Biochemist: The target is a chemokine interleukin-8-like domain-containing protein from Otophysi, or possibly one domain of it: MSTAAAALLLFTAVFWGKTEAFSDDALDCCLSTSGQLVPRHIVVSYMVQSQDTGCSLSATVFITRKGKRLCSPPPEHKAYPWVAKLIAHLEKLQEKQHNKRQ

The starting antibody Fv is: VH: QITLKESGPTLVKPTQTLTLTCSFSGFSLSTDNVAVGWIRQPPGKALEWLALILYNGLTRHTTSLKTRLTISKDTSKNQVVLTMTNMDPVDTATYYCARRNTFQLITEPVILIWGQGTTVTVSS VL: ELVLTQPPSVSAAPGQKVTISCSGSSSELRYRTVSWYQQLPGTAPKLLIYDDDERASGIPDRFSGSKSGTSATLGITGLQTGDEADYYCGTRPSISPYEVFGGGTELTVL

The two are predicted to dock like this:
Amino acid sequence: MSTAAAALLLFTAVFWGKTEAFSDDALDCCLSTSGQLVPRHIVVSYMVQSQDTGCSLSATVFITRKGKRLCSPPPEHKAYPWVAKLIAHLEKLQEKQHNKRQ
Amino acid sequence: QITLKESGPTLVKPTQTLTLTCSFSGFSLSTDNVAVGWIRQPPGKALEWLALILYNGLTRHTTSLKTRLTISKDTSKNQVVLTMTNMDPVDTATYYCARRNTFQLITEPVILIWGQGTTVTVSS
Amino acid sequence: ELVLTQPPSVSAAPGQKVTISCSGSSSELRYRTVSWYQQLPGTAPKLLIYDDDERASGIPDRFSGSKSGTSATLGITGLQTGDEADYYCGTRPSISPYEVFGGGTELTVL
């Protein structure tokens, strides 16, 4: 079970008695994607959306240093292999940052 | 070519309910990743956001006015409607409709696009 | 709960330079872009600067923006009487679609 899934489960359990606190919250999802290549140096993080996360479209959301939220194809999309490669690059950067702190 | 235009009464009496309509064009509040909201400005005072609605129906309201505000959309008419109950003279302001993308193309800036505004006076 | 604080007013003579500050109440502003808006009397706000330092289309280069730490600055050189306006900074919190505005700064050109 991923860290994101565990956090979601804990969040749900904690807030079950406070349903009004969640009434205005809804997941904002990409409705379409662009196949335009996203340069590695401008991206700081990413999220993957799917029906499992409450979105009707599978997509990758790249978050830039300037706060833009870019809608890219999902990492499994055969026509856009650069997406999975960028994700792997970001995961390597995150791992290096963690190891340096050790 | 995105436009937004506010309409509604320019004079209301204290305690009445204000209803403002934002009519827009150049985007879809059902198939585009956008939010449309309302910002007001009392005479000589700062801008204050009031409420917004996303393409998927999510709404947000400024906390201080949450119990007085309702925001809704009619996507078939390209309209967003703000309702504000129990109007008071301190609510006299220019009310603006504004739109923002919630997701962007890589070259697209993160910006608000504003309507012309409509001035509402709350007086006896 | 990010709050943006601006001086209430600034003034300078035609041809001079002014700066207007926008201070964030928390470190979150380091990681958010700042926009600047000009509001001439009786009109809607007009975008001047986005992404901290990018001029909007049609904005002359005597308008500039910068950000350092939790403070953003709008610079205006070669002041003209037509620059008399209220100036607002704004920023978008991380995942929220709404914008937080500063209190505004009234620029007087004397």

Structural biologist: Every structure and binding outcome we discuss is a computational prediction, not a measurement.

Biochemist: Let's number each chain sequentially, with H: for heavy, L: for light and no prefix for the target. What happens to predicted binding with threonine in place of H:Phe103?

Structural biologist: The phenylalanine nestles among Asp28, Cys29, Cys30, Val61, Arg69 and Cys71. With threonine, predicted binding deteriorates sharply. No reliable pose emerges, but a short, polar side chain probably leaves this pocket underfilled.

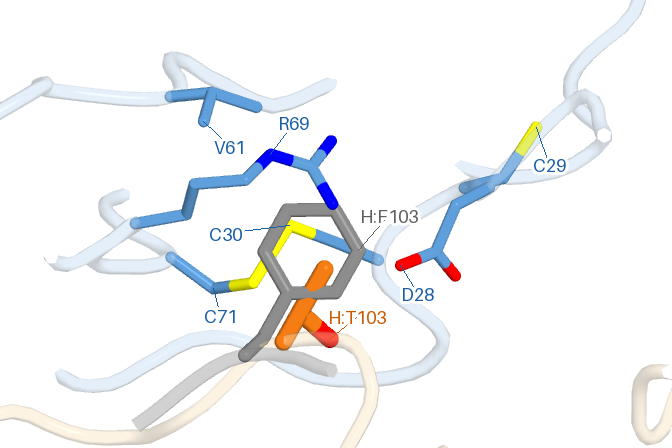
Threonine (orange) in place of H:Phe103 (gray), with target residues in blue, including Cys29, Val61 and Cys71. The close-ups each come from a single predicted structure, whose polar contacts are dashed; the discussion ignores those that don't recur across predictions.

Biochemist: Which is predicted to bind more strongly, the working design or a variant with isoleucine in place of H:Asp32?

Structural biologist: The aspartate only grazes Leu31. The working design is predicted to be far stronger, and the variant cannot be placed confidently. So slight a contact doesn't explain that loss.

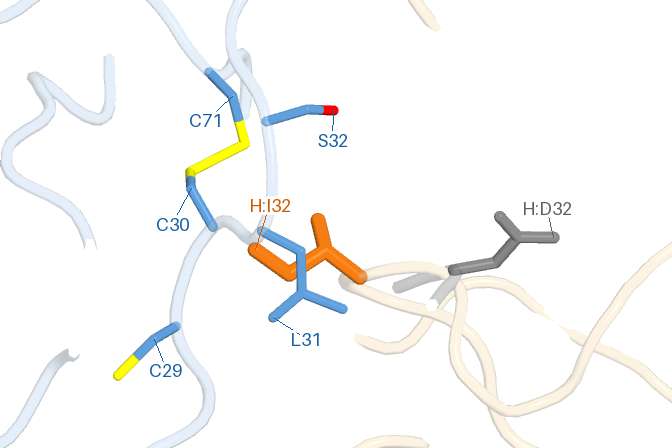
Isoleucine in place of H:Asp32, overlaid on the earlier pose near Leu31 and Ser32.

Biochemist: Is tyrosine in place of H:Asn33 predicted to strengthen or weaken binding?

Structural biologist: The asparagine hydrogen-bonds to the backbone of Cys29 and Leu31 and rests against Leu31. Tyrosine is predicted to weaken binding greatly. Its pose is uncertain, but the bulky ring presumably cannot reproduce those close bonds.

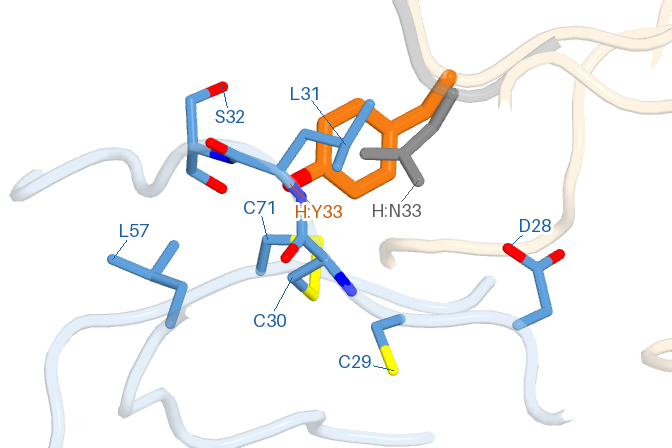
Tyrosine in place of H:Asn33, overlaid on the earlier pose near Asp28, Cys29 and Leu31.

Biochemist: In what direction, if any, would tryptophan in place of H:Phe103 move computed binding?

Structural biologist: That is the ring lying against Val61 and the cysteines again. Predicted binding moves downward, though less than with threonine. There is no dependable pose; tryptophan may be suitably hydrophobic but too large.

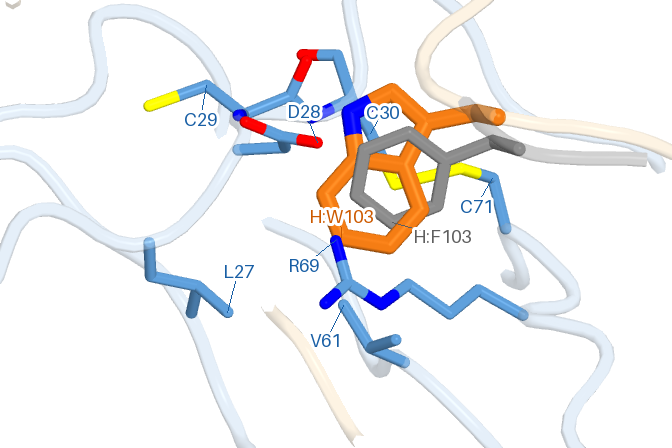
Tryptophan in place of H:Phe103, with Cys29, Cys30, Val61 and Cys71.

Biochemist: What happens with tyrosine in place of H:Asn33 together with isoleucine in place of H:Gln104?

Structural biologist: The asparagine holds the backbone of Cys29 and Leu31, while the glutamine bonds to Arg69's backbone through both main chain and side chain. Predicted binding deteriorates badly, and the geometry is unresolved. Tyrosine alone already does that, so isoleucine's effect is unclear.

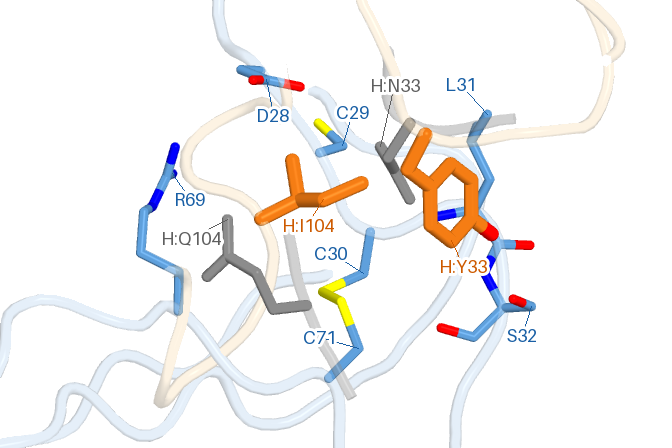
Tyrosine in place of H:Asn33 and isoleucine in place of H:Gln104, overlaid on the earlier pose near Leu31 and Arg69.

Biochemist: How does histidine in place of H:Leu54 rank against the working design?

Structural biologist: The leucine leans on Asp28. The working design is expected to bind more strongly. Histidine's placement is unclear, though its flat, polar ring may fit this space less well.

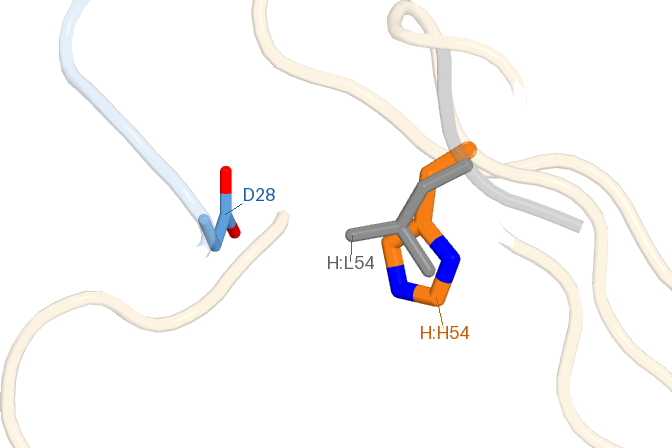
Histidine in place of H:Leu54, overlaid on the earlier pose beside Asp28.

Biochemist: Is glycine in place of H:Asn33 expected to strengthen or weaken binding?

Structural biologist: This removes the amide that bonds to Cys29 and Leu31. It is predicted to weaken binding, less severely than tyrosine. Without a trustworthy pose, I can only infer that both forfeit the bonds and tyrosine adds crowding.

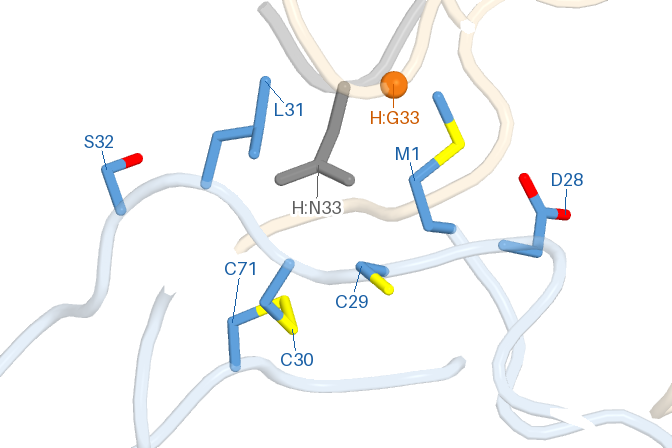
Glycine in place of H:Asn33, with Asp28, Cys29 and Leu31.

Biochemist: Which way, if any, does predicted binding move with phenylalanine in place of H:Tyr55?

Structural biologist: The tyrosine touches Leu31 and hydrogen-bonds to Asp28 and the backbone of Cys29. Computed binding goes down, with no settled pose. Only the hydroxyl is removed, so its bonds probably matter.

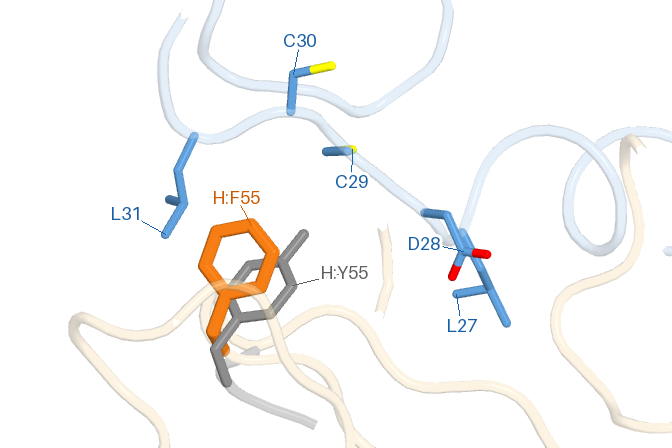
Phenylalanine in place of H:Tyr55, with Asp28, Cys29 and Leu31.

Biochemist: What happens with asparagine in place of H:Asp32?

Structural biologist: The aspartate, again, just brushes Leu31. Predicted binding deteriorates, less than with isoleucine, and the pose is uncertain. Contacts offer no explanation; perhaps the carboxylate supports the loop's shape and an amide partly substitutes.

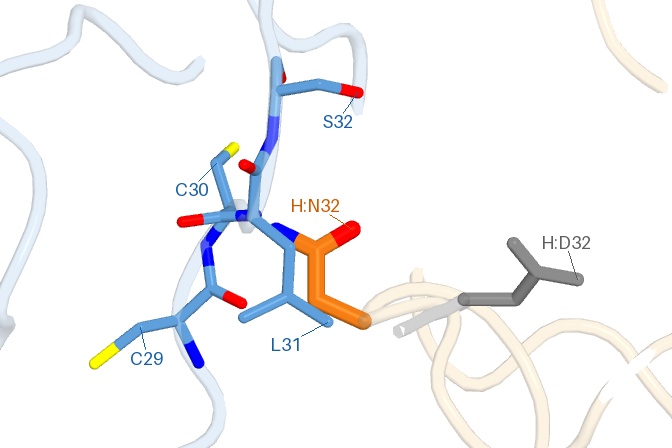
Asparagine in place of H:Asp32, overlaid on the earlier pose near Leu31 and Ser32.

Biochemist: Rank valine in place of H:Gln104, plus alanine in place of L:Thr33, against the working design.

Structural biologist: The glutamine bonds to Arg69's backbone, and the threonine touches Lys66. The variant appears stronger in the predictions and becomes the working design. H:Val104 pairs backbone to backbone with both Arg69 and Cys71, while L:Ala33 keeps the Lys66 contact and adds a main-chain hydrogen bond to it. Valine's preference for extended strands may help, but this step cannot separate the two substitutions.

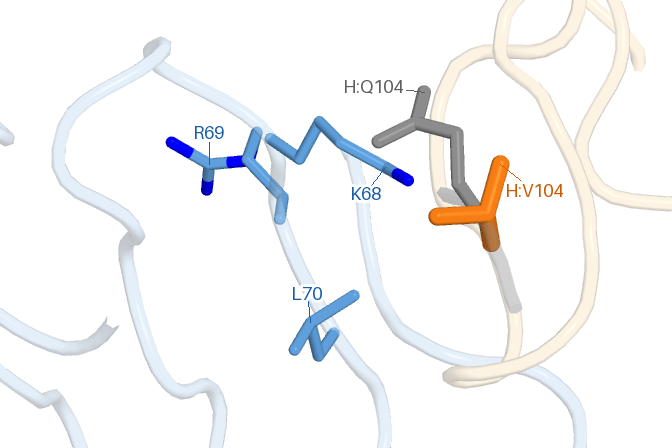
Valine in place of H:Gln104, with Lys68, Arg69 and Leu70.

Biochemist: Is serine in place of L:Ile95 expected to strengthen or weaken binding?

Structural biologist: The isoleucine lies against Lys18. Serine is predicted to weaken binding greatly and gives no reliable pose. Lost hydrophobic bulk may be responsible, either at that contact or within the antibody.

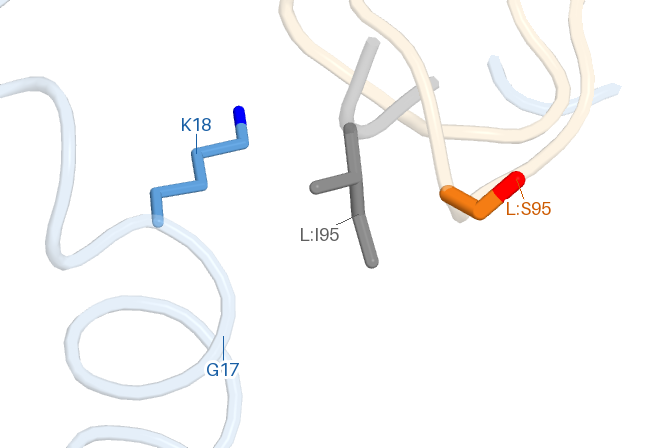
Serine in place of L:Ile95, overlaid on the earlier pose near Gly17 and Lys18.

Biochemist: Where would aspartate in place of H:Val110 move computed binding?

Structural biologist: The valine contacts Lys68. Predicted binding moves upward, so aspartate joins the working design. It still touches Lys68, and H:Thr102 gains a backbone hydrogen bond to Arg69. A negative charge plausibly suits this basic stretch, although H:Asp110 shows no salt bridge.

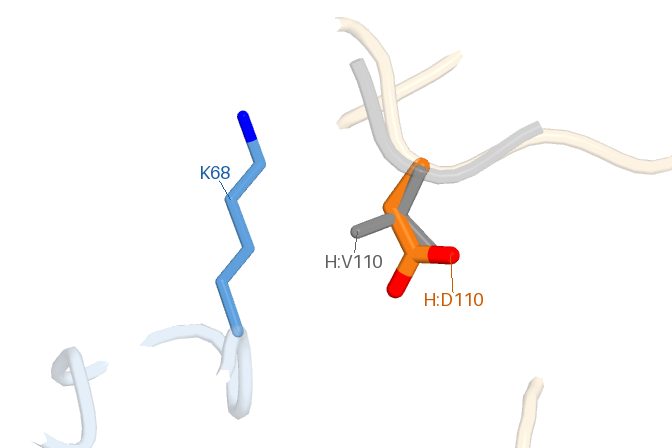
Aspartate in place of H:Val110, beside Lys68.

Biochemist: What happens with methionine in place of H:Phe103?

Structural biologist: The ring still meets Asp28, Cys29, Cys30, Val61, Arg69 and Cys71. Predicted binding improves, and the substitution is kept. Methionine touches the same residues; meanwhile H:Asn33 gains a hydrogen bond to Asp28, and H:Val104 loses contact with Lys68. A flexible hydrophobic chain may fit this pocket better than a rigid ring.

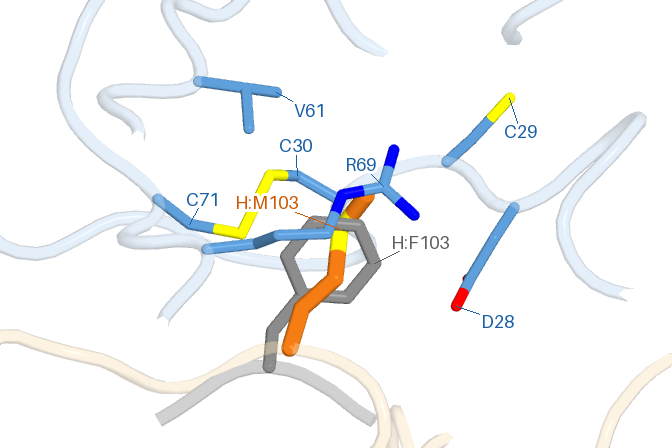
Methionine in place of H:Phe103, with Cys29, Cys30, Val61 and Cys71.

Biochemist: Which is expected to be stronger, the working design or one with glutamate in place of L:Asp52 and valine in place of L:Ile95?

Structural biologist: The aspartate forms a salt bridge with Lys66, and the isoleucine now lacks a consistent target contact. Predicted binding looks equivalent, so neither substitution is kept. Glutamate retains the bridge and valine finds no steady partner, suggesting that both preserve the relevant chemistry.

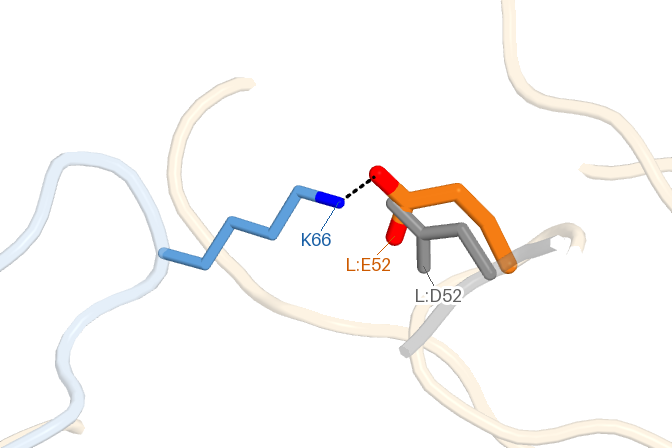
Glutamate in place of L:Asp52, beside Lys66.

Biochemist: Is tryptophan in place of H:Tyr55, with glutamate in place of H:Met103, predicted to strengthen or weaken binding?

Structural biologist: The tyrosine bonds to Asp28 and Cys29 and touches Leu31; the methionine fills the cysteine-lined pocket. The pair is predicted to weaken binding greatly and is dropped. The pose changes, with H:Glu103 hydrogen-bonding to Ser32 and H:Trp55 scarcely reaching it. Losing the hydroxyl or putting a charge into the pocket could each contribute.

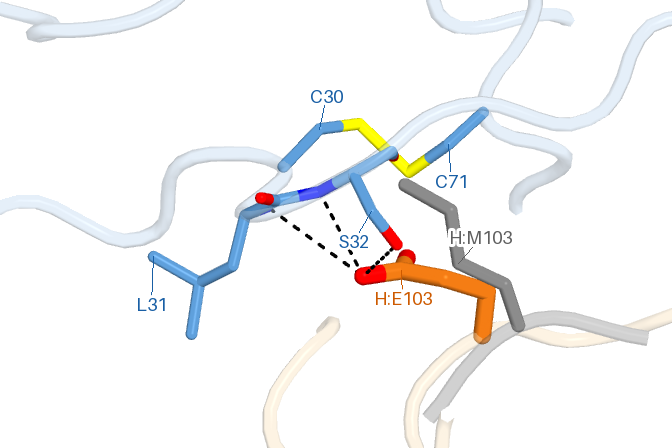
Glutamate in place of H:Met103, with the old binder overlaid on the new pose near Leu31 and Ser32.

Biochemist: Which design ranks best overall?

Structural biologist: The one carrying H:Met103, H:Val104, H:Asp110 and L:Ala33. Its interface is confidently modelled, and its predicted binding is far better than the start's.

Its sequence is: VH: QITLKESGPTLVKPTQTLTLTCSFSGFSLSTDNVAVGWIRQPPGKALEWLALILYNGLTRHTTSLKTRLTISKDTSKNQVVLTMTNMDPVDTATYYCARRNTMVLITEPDILIWGQGTTVTVSS VL: ELVLTQPPSVSAAPGQKVTISCSGSSSELRYRAVSWYQQLPGTAPKLLIYDDDERASGIPDRFSGSKSGTSATLGITGLQTGDEADYYCGTRPSISPYEVFGGGTELTVL

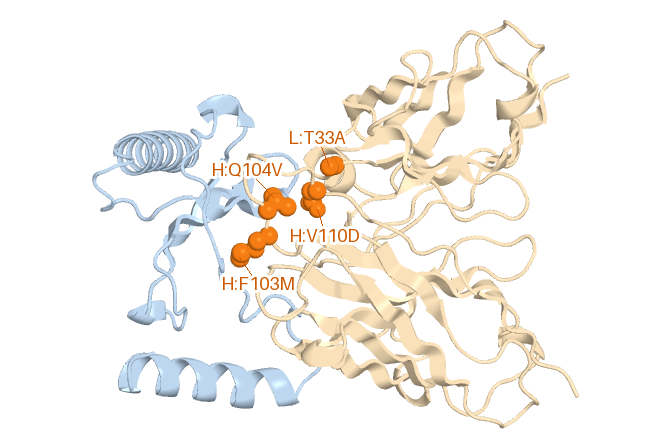
The final complex, with the target pale blue, the binder pale orange and side chains that differ from the start as orange spheres.

Biochemist: So what does this target want from a binder?

Structural biologist: The predictions favor a flexible hydrophobic side chain at H:103 against Val61 and the cysteines, with methionine ahead of phenylalanine. They favor H:Asn33 and H:Tyr55 for hydrogen bonds along Asp28 to Leu31, and H:Val104 together with L:Ala33 for backbone pairing. Acidic residues at H:110, L:51 and L:52 appear to suit Lys66 and Lys68.

The predictions also favor keeping H:Asp32, H:Leu54 and a hydrophobic residue at L:95. They argue against a small polar or oversized residue at H:103, against tyrosine or glycine at H:33, and against removing the hydroxyl of H:Tyr55.